# Design review: a minibinder against a VbhA domain-containing antitoxin

The target was an antitoxin VbhA domain-containing protein from Xanthomonadaceae, and the sequence used may represent one domain of it.

Target sequence: MKQGSTHSPLPLDEQEAQLRHAHVESWIADQHAAGFGVDQHMANALDAYLEGAVALPELLTELRRPYLQ

Its binding site was mostly helical, with hydrophobic and aromatic side chains lying among charged ones. The starting minibinder had 92 residues and met this surface mainly through its second and third helices.

Starting design: MKKSIKEILEEIFEIIKKKKNISSRFYNDLKAYFSERREDSEEYVIDLYIALAMAGFKGSKLSKIFSKLDLSDSDESVEEKLEKILEAIDKI

Predicted complex (target, then binder):
Amino acid sequence: MKQGSTHSPLPLDEQEAQLRHAHVESWIADQHAAGFGVDQHMANALDAYLEGAVALPELLTELRRPYLQ
Amino acid sequence: MKKSIKEILEEIFEIIKKKKNISSRFYNDLKAYFSERREDSEEYVIDLYIALAMAGFKGSKLSKIFSKLDLSDSDESVEEKLEKILEAIDKI
Repeated sequence: MKQGSTHSPLPLDEQEAQLRHAHVESWIADQHAAGFGVDQHMANALDAYLEGAVALPELLTELRRPYLQ
Repeated sequence: MKKSIKEILEEIFEIIKKKKNISSRFYNDLKAYFSERREDSEEYVIDLYIALAMAGFKGSKLSKIFSKLDLSDSDESVEEKLEKILEAIDKI
């Protein structure tokens, strides 16, 4: 089924949006398996990625912050 | 006869490309991102680890490698860290 809006910047198509959900689910599962949680900063970045507001490089920048501490 | 960072990355990316949840967009964004980065940065290795986790790579060996890296300064070169990552994902 085709998206109805054409007035915004090119959004994610449905297939890419589904794949981004899989990427996020996989990373969250890895964090939980390692005994880590997902803080609000990570959650905000992940939501932006799921919505198509940021690309992968911007997401990686936000997710690596706890490892740099 | 030591592999370059670019050669090791190509091998890693070919393994990533085979994962079922990897789109052309994800793969291309990843390759472009790493081609423009400084190869001697610890951020380089951390970002690669995160991308691997997103692609669905799991394993106690991979977790041990990133535990051991501890993301602090170490004597290991970026090349040595990447070789360990390649070895770990090649066996998963």

All structures and outcomes here came from computational prediction, not measurement, and real binding may differ. Each trial was built on the running best and compared with it.

## 1. Binder positions 30 and 49

Mutating leucine 30 to isoleucine and tyrosine 49 to arginine gave a design that underperformed in silico. In helix 2, Ile30 only grazed target Leu56, against which the leucine had packed. In helix 3, Arg49 lost the tyrosine's hydrogen bond to target Asp30 and merely brushed target Tyr67. Either mutation could have been responsible, and neither was kept.

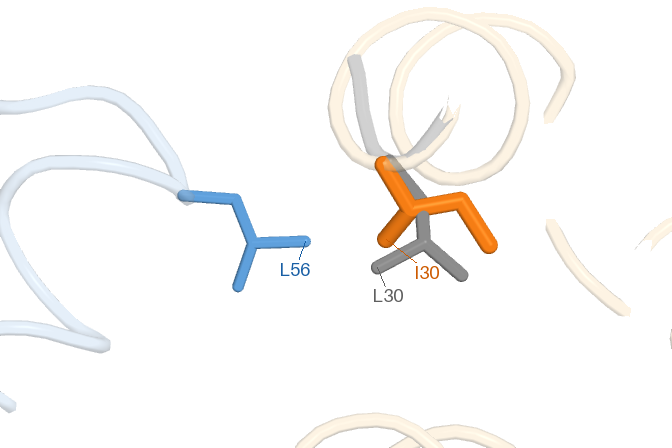
Leucine 30 to isoleucine beside target Leu56, with the old side chain gray, the new one orange and target residues blue. Here and below, any dashes link polar atoms that lie close in one sampled model; the text goes by what most predictions agree on, which may be fewer bonds.

## 2. Binder positions 49 and 71

Tyrosine 49 to leucine, with leucine 71 to phenylalanine, was predicted to be tolerated. Leu49 could not hydrogen-bond to target Asp30, and Phe71, in a loop, lost a marginal contact with target Tyr67. The Asp30 bond therefore seemed dispensable. With no gain, the running best stayed.

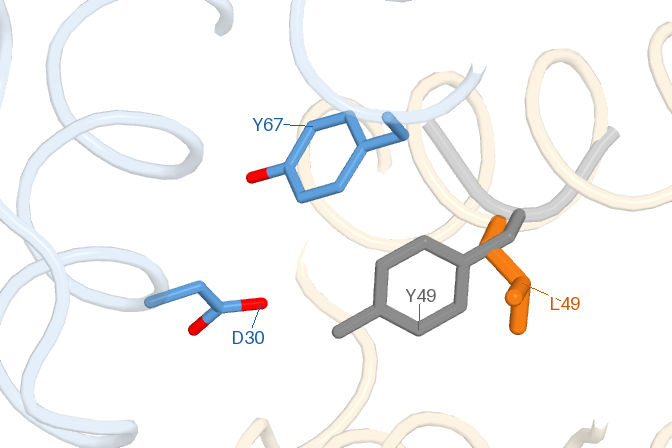
Tyrosine 49 to leucine, with target Asp30 and Tyr67.

## 3. Binder position 21

Asparagine 21 to phenylalanine made no appreciable difference in silico. This loop residue kept its backbone hydrogen bond to target His23, which needs no particular side chain. The ring added packing on target Ala22 and Ser26, while binder Met54 lost contact with target Leu56. The mutation was not adopted.

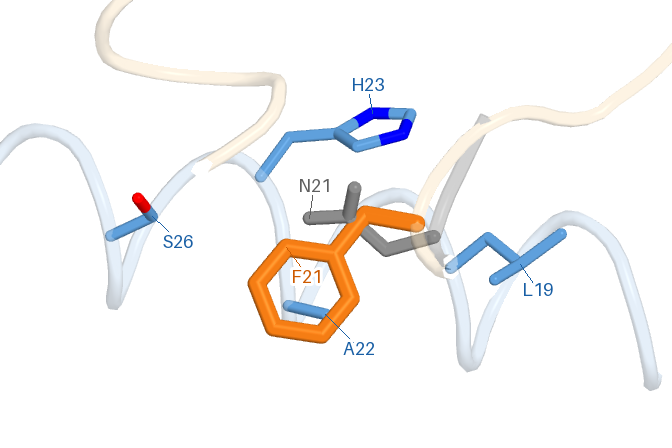
Asparagine 21 to phenylalanine, with target Leu19, Ala22, His23 and Ser26.

## 4. Binder positions 23 and 71

Serine 23 to asparagine and leucine 71 to valine were predicted to be neutral together. Asn23, another small polar residue, preserved the loop's hydrogen bond to target Glu16 and added contact with target Leu19. Val71 made no lasting contact. The starting design remained the running best.

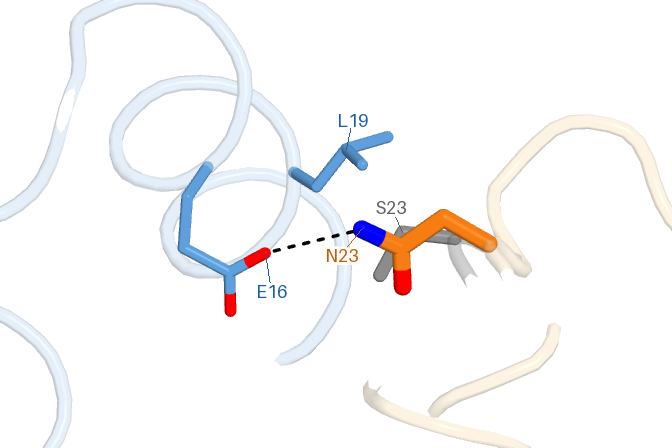
Serine 23 to asparagine, with target Glu16 and Leu19.

## 5. Binder position 54

Methionine 54 to glutamine was predicted to be severely damaging and was discarded. From helix 3, the methionine had packed among target His23, Tyr49, Leu56 and Leu59. Glutamine traded these contacts for packing on target Trp27 and a backbone hydrogen bond to His23, while binder Ala53 lost its contacts with target Ser26 and Asp30. A polar amide probably suited this largely hydrophobic pocket poorly.

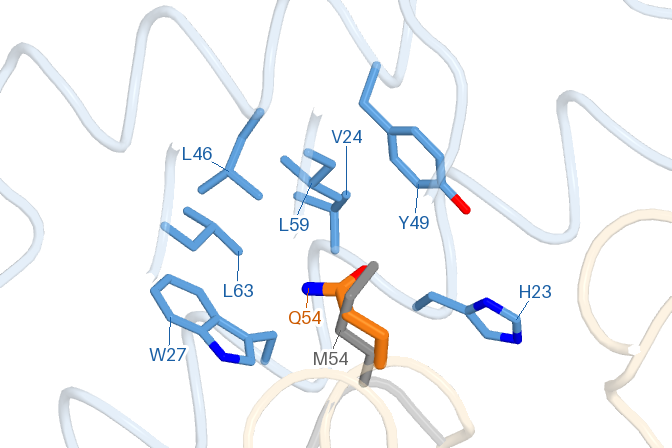
Methionine 54 to glutamine, with target His23, Trp27, Tyr49 and Leu59.

## 6. Binder position 25

With arginine 25 to lysine, the design performed about the same in silico. Both side chains lay against target Glu16 from helix 2, and both put a positive charge near target Arg20. The swap preserved the chemistry and was not carried forward.

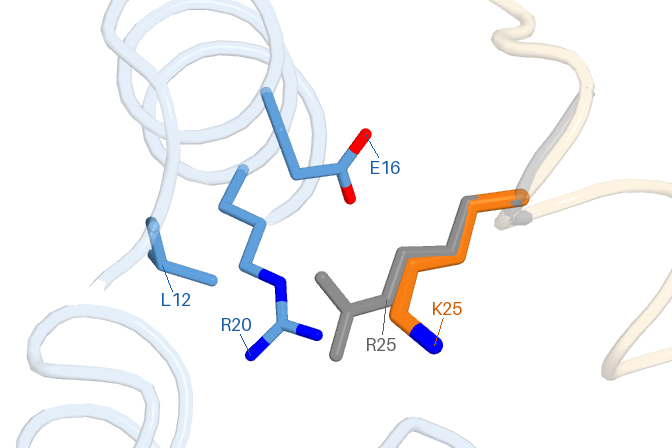
Arginine 25 to lysine, with target Leu12, Glu16 and Arg20.

## 7. Binder positions 37 and 54

The combination of arginine 37 to glutamate and methionine 54 to asparagine underperformed badly in silico. Glu37 removed a like-charge pairing with target Arg64, but binder Arg38 moved near that residue instead. Asn54 gave up the methionine's pocket contacts for packing on target Leu60 and a backbone hydrogen bond to target His23. The resemblance to trial 5 pointed to the amide, though it was not tested alone. Both mutations were dropped.

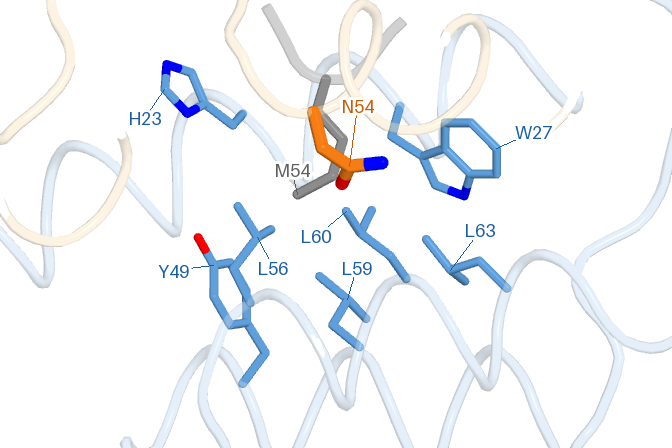
Methionine 54 to asparagine, with target His23, Tyr49, Leu56, Leu59 and Leu60.

## 8. Binder positions 39 and 54

Glutamate 39 to phenylalanine, with methionine 54 to phenylalanine, outperformed the running best by a wide margin in silico. Loop position 39 had no stable target contact before or after. Phe54 retained the methionine's partners, reached target Val24, Trp27 and Leu63, and formed a backbone hydrogen bond to target His23. Binder Gly59 also gained a backbone hydrogen bond to target Asp30.

Fuller occupation of the pocket by a rigid, hydrophobic ring was the likeliest explanation, although the mutations were not separated. Both entered the new running best.

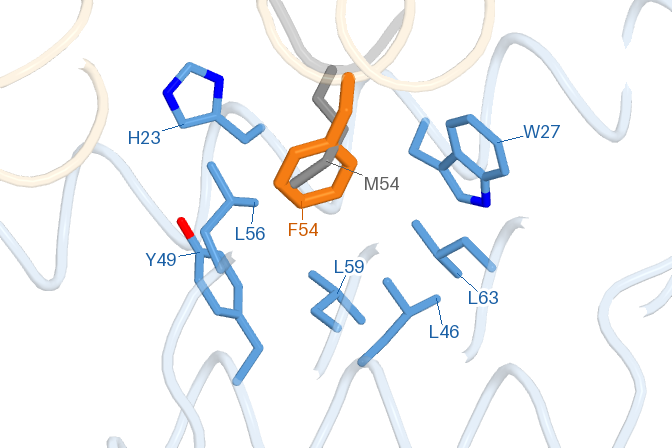
Methionine 54 to phenylalanine, with target His23, Trp27, Tyr49, Leu56, Leu59 and Leu63.

## 9. Binder position 33

Tyrosine 33 to methionine was predicted to be highly damaging. Met33, in helix 2, still packed on target Pro57 and Leu60 but could not reproduce the hydroxyl's hydrogen bond to target Arg64. Binder Ile50 and Ala53 also lost contact with target Trp27. The ring's shape may have mattered as much as its hydroxyl, and the tyrosine was retained.

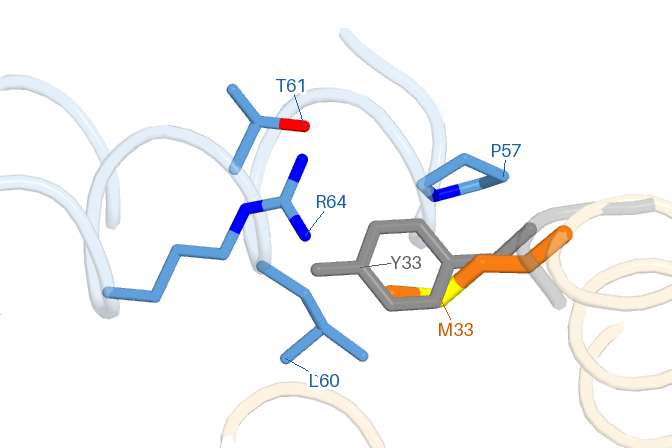
Tyrosine 33 to methionine, with target Pro57, Leu60 and Arg64.

## 10. Binder positions 21 and 59

Asparagine 21 to lysine plus glycine 59 to tyrosine underperformed in silico. Lys21 stayed against target Leu19 and restored the backbone hydrogen bond to target His23. Tyr59, in helix 4, kept the backbone bond to target Asp30 and reached target Ala34 and Phe36. However, binder Ile50 and Ala53 came away from target Trp27, possibly outweighing those additions. Neither mutation was kept.

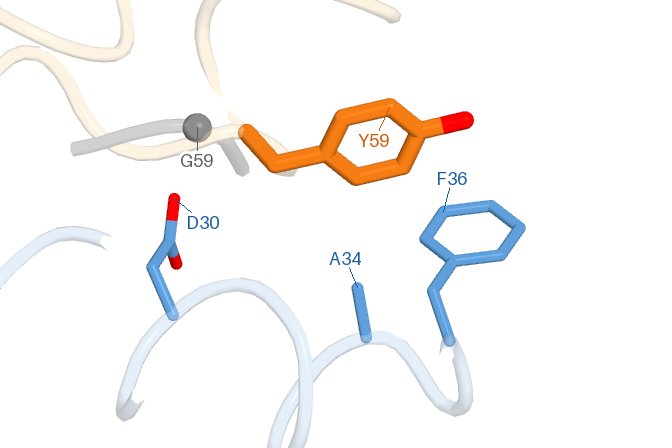
Glycine 59 to tyrosine, with target Asp30, Ala34 and Phe36.

## 11. Binder position 25

A design carrying arginine 25 to phenylalanine fell far behind the running best in silico and was set aside. The ring still touched target Glu16 and removed the like charge near target Arg20, but lost the arginine's contact with target Leu10. Since lysine had been tolerated earlier, a flexible, positive side chain probably suited the acidic Glu16 better.

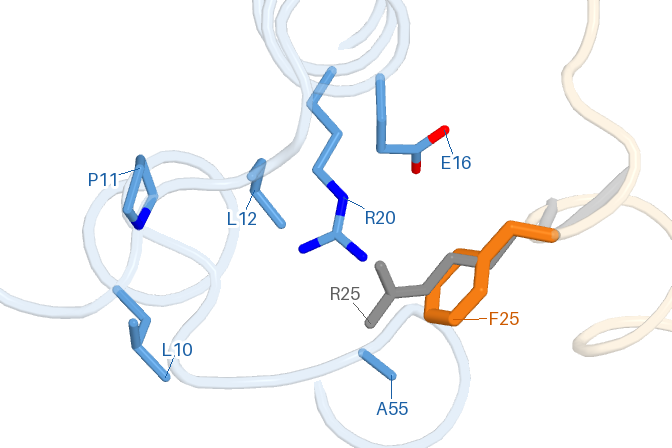
Arginine 25 to phenylalanine, with target Leu10, Glu16 and Arg20.

## 12. Binder positions 42 and 59

Glutamate 42 to lysine, paired with glycine 59 to tyrosine, was predicted to be damaging. Neither residue at loop position 42 engaged the target consistently. Tyr59 again added packing on target Ala34 and Phe36 while binder Ile50 and Ala53 lost target Trp27, which cast suspicion on the tyrosine. The running best was unchanged.

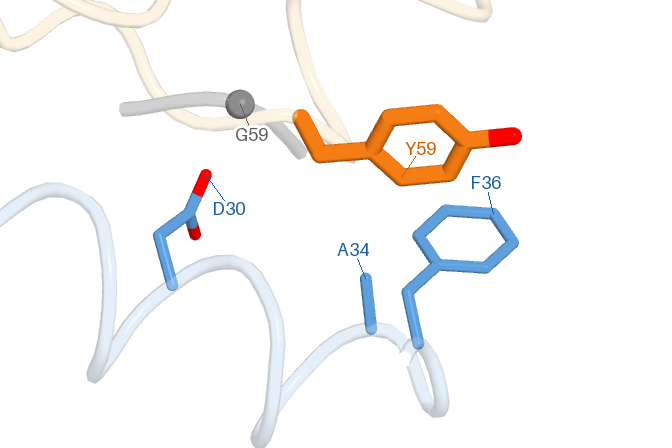
Glycine 59 to tyrosine, with target Asp30, Ala34 and Phe36.

## 13. Binder positions 29 and 33

Together, aspartate 29 to glutamate and tyrosine 33 to methionine greatly underperformed in silico. The longer Glu29, in helix 2, formed a salt bridge with target Arg20 and a hydrogen bond to the backbone of target Leu56, exchanging packing on target Pro57 for Ala55. Met33 again lacked the bond to target Arg64. The new polar contacts did not rescue the methionine variant, and the glutamate's own value remained unknown. Both were discarded.

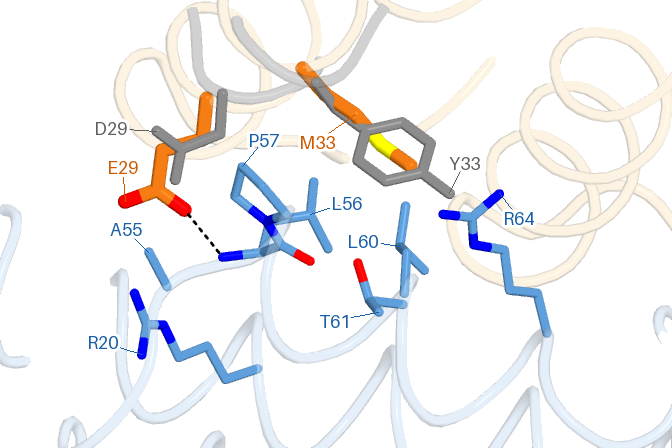
Aspartate 29 to glutamate and tyrosine 33 to methionine, with target Arg20, Ala55, Leu56, Pro57, Leu60 and Arg64.

## 14. Binder position 53

Alanine 53 to glutamine was predicted to do substantial damage. Gln53, in helix 3, kept the packing on target Trp27 and added a hydrogen bond to it. Yet binder Ile50 lost Trp27, and binder Asp29 lost target Leu56. The larger side chain may have disturbed a close fit, so alanine stayed.

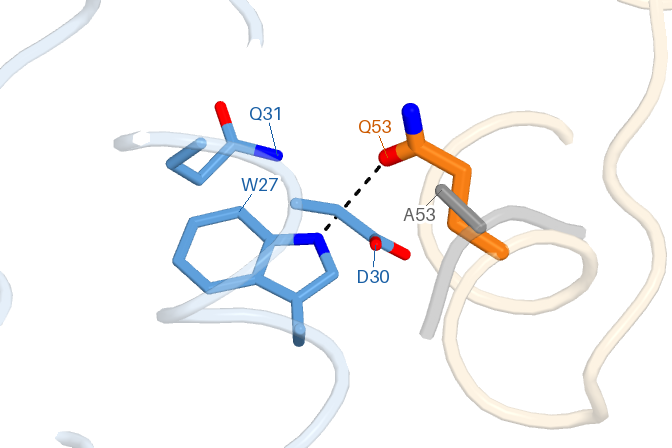
Alanine 53 to glutamine, with target Trp27, Asp30 and Gln31.

## 15. Binder position 59

On its own, glycine 59 to tyrosine underperformed in silico and was not adopted. As before, the ring gained target Ala34 and Phe36 while binder Ile50 and Ala53 lost target Trp27. This mutation was thus sufficient for a setback like those in trials 10 and 12, perhaps because its bulk shifted helix 3 against the target.

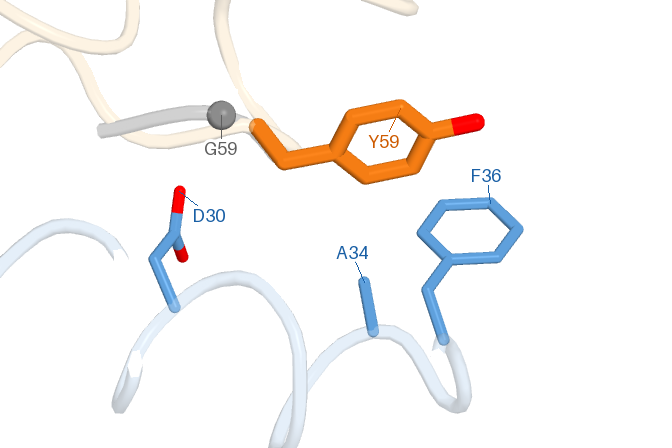
Glycine 59 to tyrosine, with target Asp30, Ala34 and Phe36.

## 16. Binder position 50

Isoleucine 50 to valine was predicted to be advantageous and was carried forward. Although a carbon smaller, Val50 kept the same partners from helix 3: target Trp27, Leu63, Arg64 and Tyr67. Binder Tyr49 gained packing on Tyr67, but binder Tyr33 lost its hydrogen bond to Arg64 and binder Arg37 moved near that like charge. These contacts did not clearly explain the gain. They did suggest that Tyr33 had value beyond its hydrogen bond.

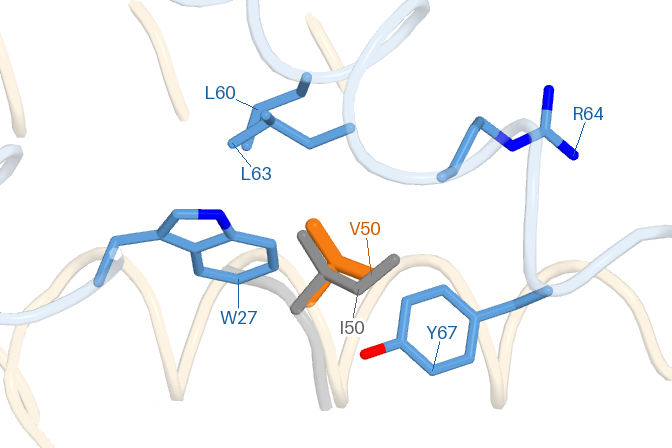
Isoleucine 50 to valine, with target Trp27, Leu60, Leu63, Arg64 and Tyr67.

## The final design

The overall best design combined glutamate 39 to phenylalanine, isoleucine 50 to valine and methionine 54 to phenylalanine. It far outperformed the start in silico, and its interface was predicted with confidence.

Final design: MKKSIKEILEEIFEIIKKKKNISSRFYNDLKAYFSERRFDSEEYVIDLYVALAFAGFKGSKLSKIFSKLDLSDSDESVEEKLEKILEAIDKI

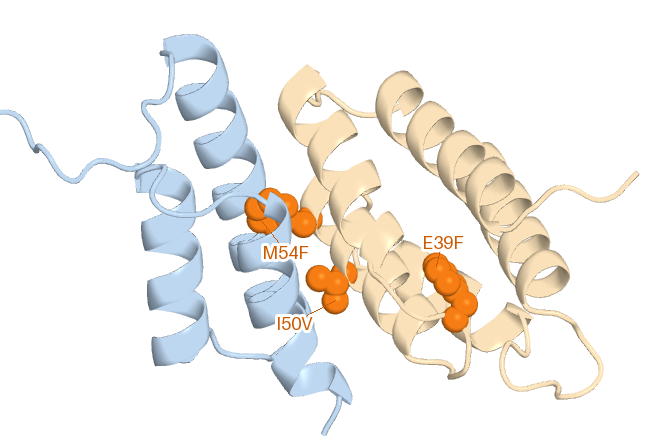
The final complex, with the target pale blue, the binder pale orange and side chains that differ from the start as orange spheres.

## What this target wants

The predictions favored a large hydrophobic side chain at binder position 54, best of all phenylalanine, in the pocket lined by target His23, Val24, Trp27, Tyr49, Leu56, Leu59 and Leu63. Around it they favored small residues: valine at 50 and alanine at 53 against target Trp27, and glycine at 59 beside target Asp30. They also preferred tyrosine at binder position 33, over target Pro57 and Leu60, and a flexible, positive residue at 25, near target Glu16.

Binder Phe26 and Leu30 packed on target Leu56, and binder Glu43 and Asp47 formed salt bridges with target Arg64, though none was tested individually. Binder positions 21, 23, 49 and 71 appeared more permissive.

The predictions argued against polar amides at binder position 54, added bulk at 53 or 59, methionine at 33 and phenylalanine at 25. Extra hydrogen bonds or peripheral packing did not compensate in designs that lost contact between binder position 50 and target Trp27.